The target was an F5/8 type C domain-containing protein from Chlamydomonadaceae.

Target sequence: MKDYARAENGGQIVMASCGDERFPPDNILDGKDDTFWMTTGMFPQDFIIKLENLVKISKITTLSFSIKRICVEKSEQENAASFEKVFETDLTARGDRMQTEVHQVNIKARFLRFSILSGHGEFATVNRVSVVGELEDGTPATEEF

Starting minibinder sequence: DEDDAGLPPLTEQEAAIALLAALDAGSPRKFKRYVKRVQRQTGKSVDEIRAIFFERFPPLTPDDRAKANAMFDAQ

Predicted starting complex, target first:
């Protein structure tokens, strides 16, 4: 079990609908809770994570500020197309506190699209996305020396 | 203060993001409230809080710096 969204594990941001150069979307995947992507402009705003491989995902975790409603979609395609909904939920207004969402799932994906549909304030942040799972393809995974 | 009652202290990041949000919203009341809360939690001066804020959120432009400094100067 591995976090395949981490940049060091091959995760990439391939689209973000907005951004402030101080707080770029790549901050979502750096494994740090204290860096973030900050939205600019009106909701909705979204971003797409590409995973290096097709992953069977068991858990999605998000760390954020001021998100009110979020929708998560997946694609198994080789490009970022044909998205299907995984979940859509409201996040509790925590004021000045970090929001943590943990969603147990059983999906396969090469791409995940996160759509921030609304926020509790003028902007939201996404500090980290964790995508825990294991590879589907039957690479002889135990090539040990 | 009513915002501190029985609640754990804000983390440094939570405080910094709260100040950023108040600055972005153009809300002197919220900004003052969070500066006072951080001062109560840490004993830091306004200038010390400003230094931490700029360390975490370096301004991109002189205008961004001036906007933030104007808000801190009003404290």
């Amino acid at each position: 079990m591995k976090d395949y969204a981490r940049a060091e594990n091959g995760g990439q941001i391939v689209m973000a609908s907005c951004g402030d150069e101080r707080f770029p979307p790549d901050n979502i995947l750096d494994g740090k809770d204290d860096t973030f992507w900050m939205t600019t402009g009106m909701f909705p705003q979204d971003f797409i994570i590409k995973l290096e491989n097709l992953v069977k995902i068991s858990k999605i975790t998000t760390l954020s500020f001021s998100i009110k409603r979020i929708c998560v979609e997946k694609s198994e395609q080789e490009n970022a197309a044909s998205f299907e909904k995984v979940f859509e939920t409201d996040l509790t207004a925590r004021g000045d506190r970090m929001q943590t969402e943990v969603h147990q799932v059983n999906i396969k994906a090469r791409f995940l699209r996160f759509s921030i549909l609304s926020g509790h304030g003028e902007f939201a942040t996404v500090n980290r996305v964790s995508v825990v799972g294991e590879l589907e393809d039957g690479t002889p995974a135990t090539e040990e020396f | 203060d009513e915002d501190d009652a029985g609640l754990p202290p804000l983390t440094e990041q939570e405080a910094a993001i709260a100040l950023l949000a108040a600055l972005d919203a153009g809300s002197p009341r919220k900004f003052k409230r969070y500066v006072k809360r951080v001062q109560r939690q840490t004993g830091k001066s306004v200038d010390e809080i400003r230094a931490i804020f700029f360390e975490r959120f370096p301004p991109l432009t002189p205008d961004d710096r001036a906007k933030a400094n104007a808000m801190f100067d009003a404290q």

All structures and changes in binding described here were computed, and none was measured in the lab.

Round 1 paired F57D with L60I in a binder loop. F57 had rested against target F23 and F36, and L60 against target E21 and R22. With both in place, the target was predicted to be engaged worse than by the starting design, which remained the running best. The variant had no reliable placement on the target. Trading an aromatic ring for a charge beside two phenylalanines was a plausible cause, but the substitutions were not tested separately.

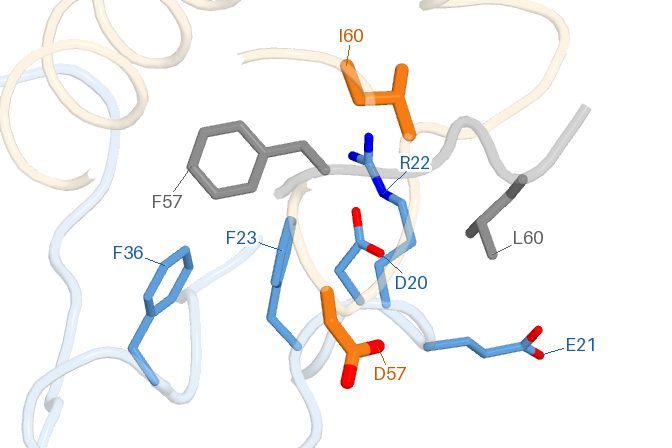
L60I and F57D laid onto the earlier design's pose, with old side chains in gray, new ones in orange and target D20, E21, R22, F23 and F36 in blue. These views use one predicted model apiece and draw its polar contacts as dashes; only those that persist from model to model count as bonds in the text.

Round 2 made E14A in the binder's first helix. E14 had lain against target F65 and R97, forming a salt bridge with R97 and a hydrogen bond to the M98 backbone. Given this substitution, the binder's hold was expected to loosen, and it was dropped. No trustworthy bound arrangement emerged, probably because alanine could supply neither polar interaction.

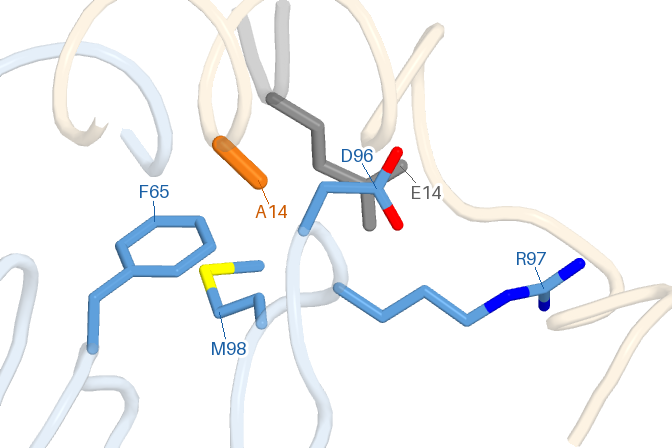
E14A with target F65, D96, R97 and M98.

Round 3 introduced L20K, further along that helix, where leucine had leaned on target F23 and F36. Checked in silico, it looked like a downgrade and was not kept. The binder's position became uncertain. Lysine likely brought a charge into an oily contact where it would be poorly solvated.

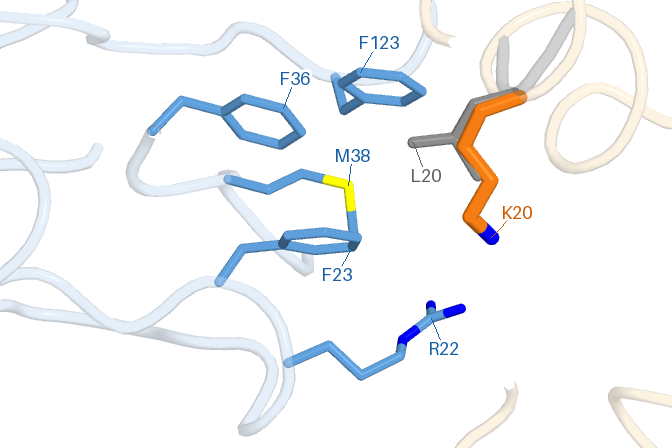
L20K laid onto the earlier design's pose, with target R22, F23, F36, M38 and F123.

Round 4 combined E14D and L20P, altering both the glutamate that met target F65, R97 and M98 and the leucine that met target F23 and F36. The binder was predicted to bind less readily, so the running best stood. Again there was no dependable pose. Aspartate has a shorter reach and proline tends to break helices, so either could have been responsible.

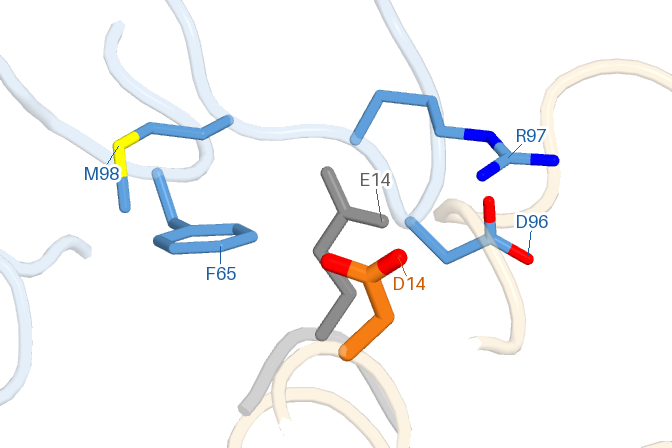
E14D laid onto the earlier design's pose, with target F65, D96, R97 and M98.

Round 5 tried A21F in the first helix, where alanine had touched only target F123. The direction of predicted binding was steeply upward, and this became the running best. F21 fitted against target M38, F65, F123, A124 and T125. Binder L20 also reached target M38, and binder D24 formed a salt bridge with target R22, though near the like-charged D20. The bridge from binder R56 to target D34 disappeared. The ring seemed to fill a largely hydrophobic hollow that alanine had left empty.

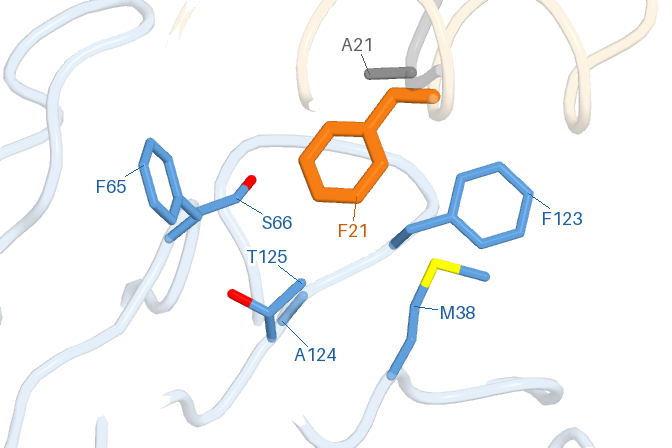
A21F with target M38, F65, S66, F123, A124 and T125.

Round 6 brought D24E together with P59A. Binder D24 had bridged to target R22, touched F123 and sat near D20, while loop residue P59 had no consistent contact. With the pair in place, modelled engagement was better than for the running best, and both were carried forward. E24 kept the bridge and the F123 contact, added M38 and no longer crowded D20. Binder A59 and D64 now met target R22, the latter through a salt bridge, while binder L60 drew back from target E21 and R22. Reduced repulsion or a more adaptable loop might have helped, but this round could not distinguish them.

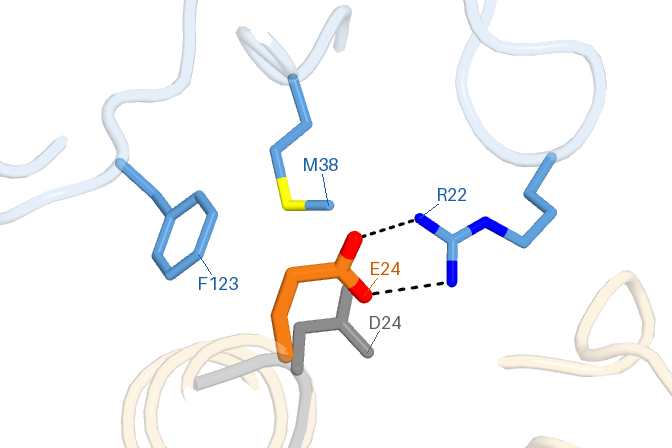
D24E with target R22, M38 and F123.

Round 7 made P8A in the binder's opening loop, where the proline's backbone had hydrogen-bonded to target R97. With alanine present, the computed hold stayed about the same, and the running best was retained. A8 made the same bond, which presumably needed no particular side chain.

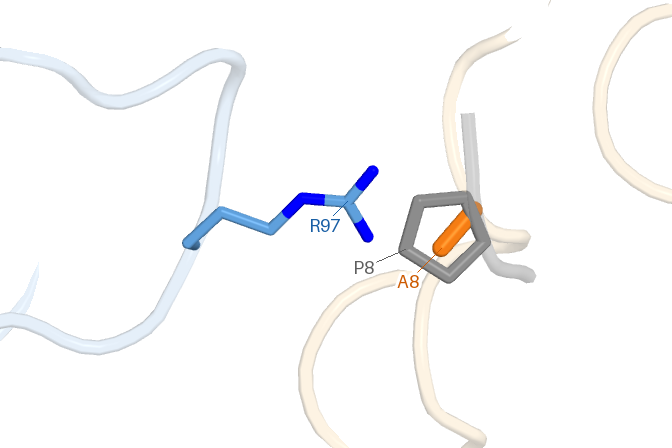
P8A with target R97.

Round 8 tested T11Y just before the first helix, where threonine had only grazed target R97. Evaluated computationally, it looked like a large downgrade and was discarded. The variant could not be placed with confidence, and so faint a contact did not explain the loss. Threonine often caps the start of a helix, so its role may have been structural.

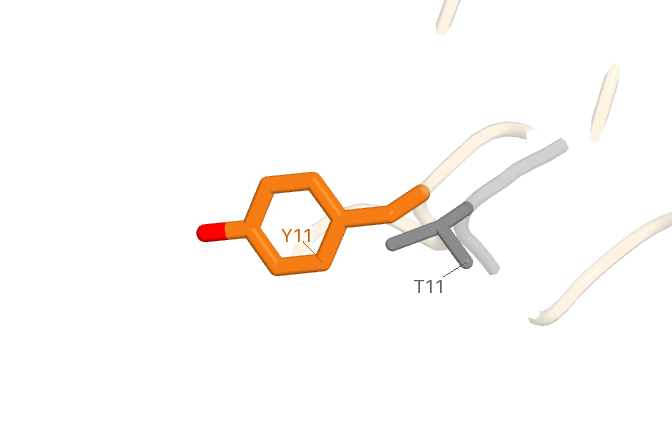
T11Y, with no target residue close enough to be drawn.

Round 9 joined F21W to L60E. Binder F21 had contacted target M38, F65, S66, F123, A124 and T125, while L60 had brushed target R22 and F23. This binder was predicted to bind far less readily and was set aside. W21 kept its other neighbours but lost target M38, as did binder L20 and E24. E60 lay against target R22, which binder A59 no longer touched, and the bridge from binder R56 to target D34 returned. Tryptophan may have been too bulky for the hollow, although L60E could also have contributed.

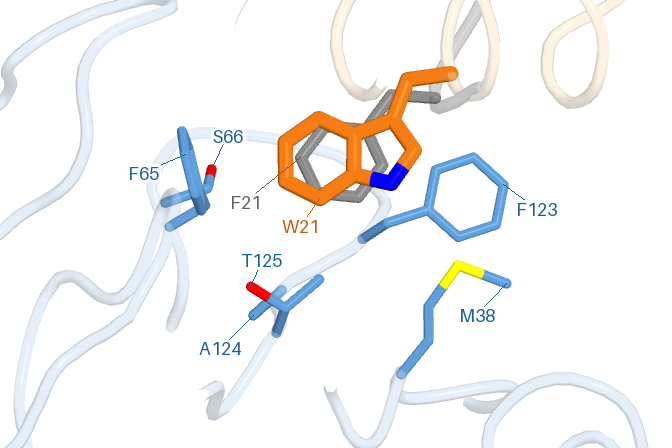
F21W with target M38, F65, S66, F123, A124 and T125.

Round 10 coupled E14D with R37D. Binder E14 had held target F65, R97 and M98, and R37, in the second helix, had bridged to target D96 while lying near the like-charged R97. Predicted binding went sharply downward, leaving the running best unchanged. D14 kept its packing and its bond to the M98 backbone but lost the R97 salt bridge, and D37 made no lasting contact. Binder P9 lost its backbone bond to target R97, while binder L7 settled on target R94 and R97. The broken salt bridges were a likely cause, though the cost could not be divided between the substitutions.

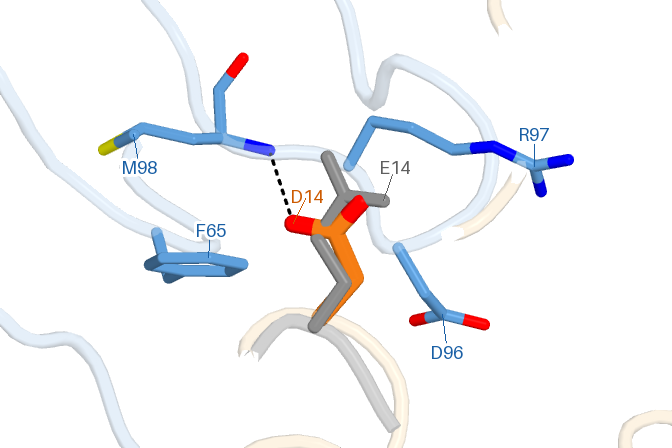
E14D with target F65, D96, R97 and M98.

Round 11 made A25L in the first helix, where alanine had just skimmed target E122 and F123. With leucine in place, the target was predicted to be engaged about as well as by the running best, which stayed. L25 made fuller contact with both residues, but extra bulk at this apparent rim of the site seemed to add little.

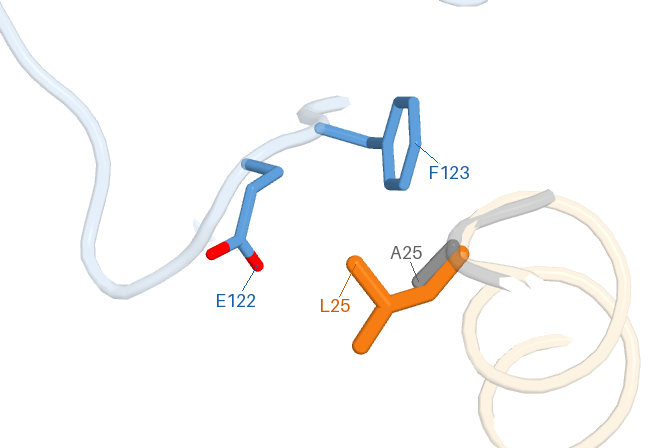
A25L with target E122 and F123.

Round 12 introduced A59E, at the binder loop position resting on target R22. The binder's modelled grip held roughly steady, and the substitution was not adopted. E59 touched target R22 and F23, and binder Q13 picked up target F65. The new acid formed no salt bridge with R22, which might explain why it offered no advantage.

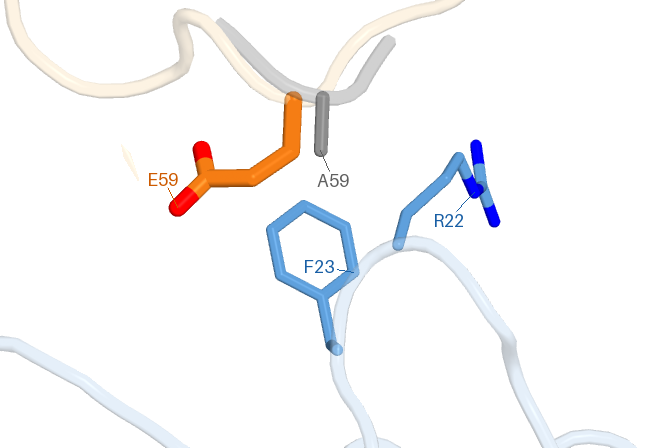
A59E with target R22 and F23.

Round 13 applied E24D, restoring the original residue where glutamate had bridged to target R22 and touched M38 and F123. Checked in silico, it looked like a wash, and E24 stayed. D24 preserved all those contacts, although it again approached target D20. Either acid appeared adequate, suggesting that the gain in round 6 owed more to P59A.

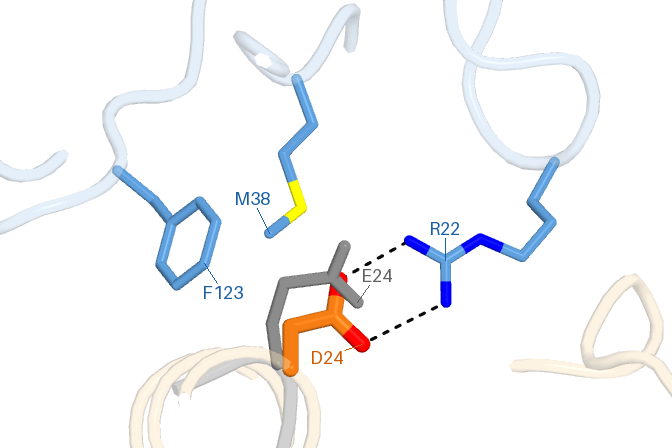
E24D with target R22, M38 and F123.

Round 14 tried E14M, replacing the glutamate that lay on target F65, bridged to R97 and bonded to the M98 backbone. The binder was expected to bind much less readily, and the change was rejected. No convincing complex was obtained. Methionine offered similar length without a carboxylate, so this result and E14A together suggested that the polar interactions mattered more than bulk.

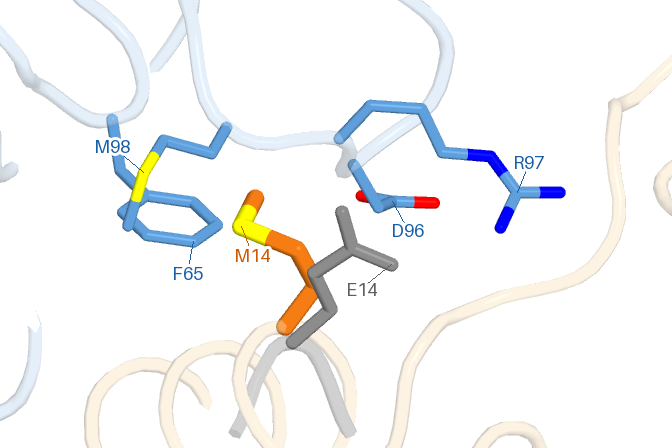
E14M laid onto the earlier design's pose, with target F65, D96, R97 and M98.

Round 15 made A18L in the first helix, where alanine had no regular contact with the target. The predicted direction of binding was upward, and the variant became the running best. L18 reached target F65 and D96, and binder Q13 and E14 both settled against target M98. A few contacts faded, including binder L10 with target R97, and binder R37 came near the like-charged target R94. Leucine probably extended the hydrophobic cover over F65, next to binder I17 and F21.

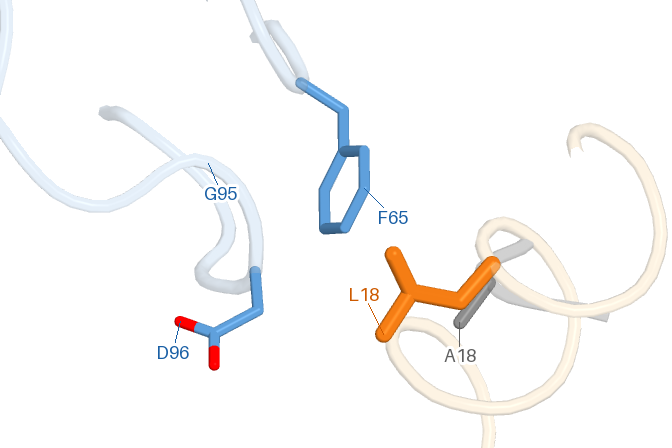
A18L with target F65, G95 and D96.

Round 16 revisited A59E, now alongside L18, with the alanine still resting on target R22. With glutamate there, computed engagement roughly matched the running best, so A59 was kept. E59 again touched target R22 and F23, while binder L60 lost F23. One loop contact seemed simply to replace another.

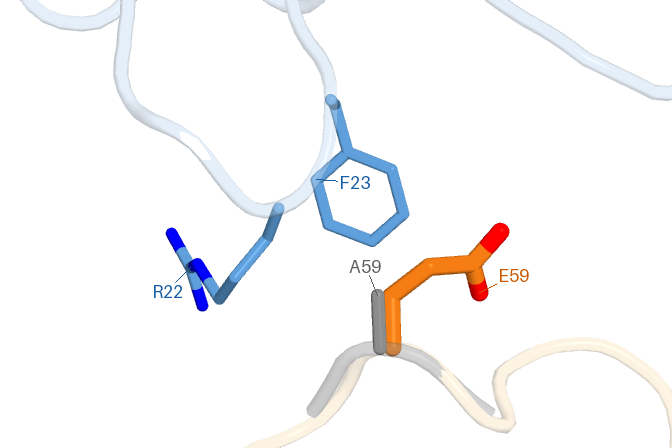
A59E with target R22 and F23.

Round 17 applied F21A, removing the binder ring that lay against target M38, F65, F123, A124 and T125. With alanine restored, the hold was predicted to loosen greatly, and F21 stayed. A21 reached only F123. Binder L20 lost target M38, E14 lost target F65 and L10 lost target D96. Contacts gained around target D34 and G95 did not appear to compensate. This supported round 5, implying that the filled hollow still mattered after the later substitutions.

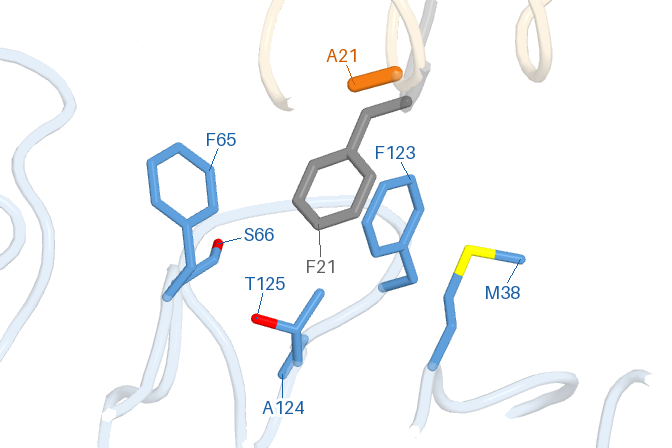
F21A with target M38, F65, S66, F123, A124 and T125.

The overall best was the round 15 design, carrying A18L, A21F, D24E and P59A. It had a confidently modelled interface and was predicted to bind far better than the start.

Final sequence: DEDDAGLPPLTEQEAAILLLFALEAGSPRKFKRYVKRVQRQTGKSVDEIRAIFFERFPALTPDDRAKANAMFDAQ

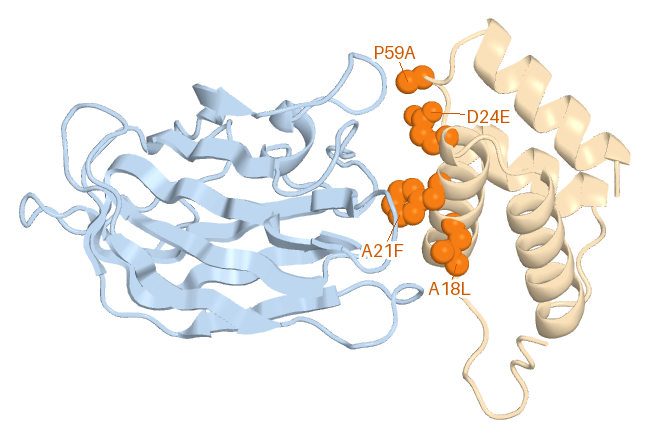
The whole final complex, with the target in pale blue, the binder in pale orange and the side chains that differ from the start as orange spheres.

The predictions favored a binder whose first helix laid hydrophobic side chains across the target's aromatic surface. Phenylalanine at binder position 21, between target M38, F65 and F123, gave the largest gain, and leucine at 18 added to it over target F65. Binder I17, L20 and F57 covered target F36 and its neighbours F65 and F23, although only L20 among these was varied alone.

Around that core, the predictions favored glutamate at binder position 14, meeting target R97 and the M98 backbone, and threonine over tyrosine at 11. Either acid served at 24 opposite target R22, and alanine or glutamate appeared preferable to proline at 59. Positions 8 and 25 tolerated the alternatives tried. The clearest things to avoid were a small residue at 21, an uncharged one at 14 and lysine at 20. Aspartate at 14, 37 or 57, proline at 20, tryptophan at 21 and isoleucine or glutamate at 60 were disfavored only in pairs, so their individual costs remained uncertain.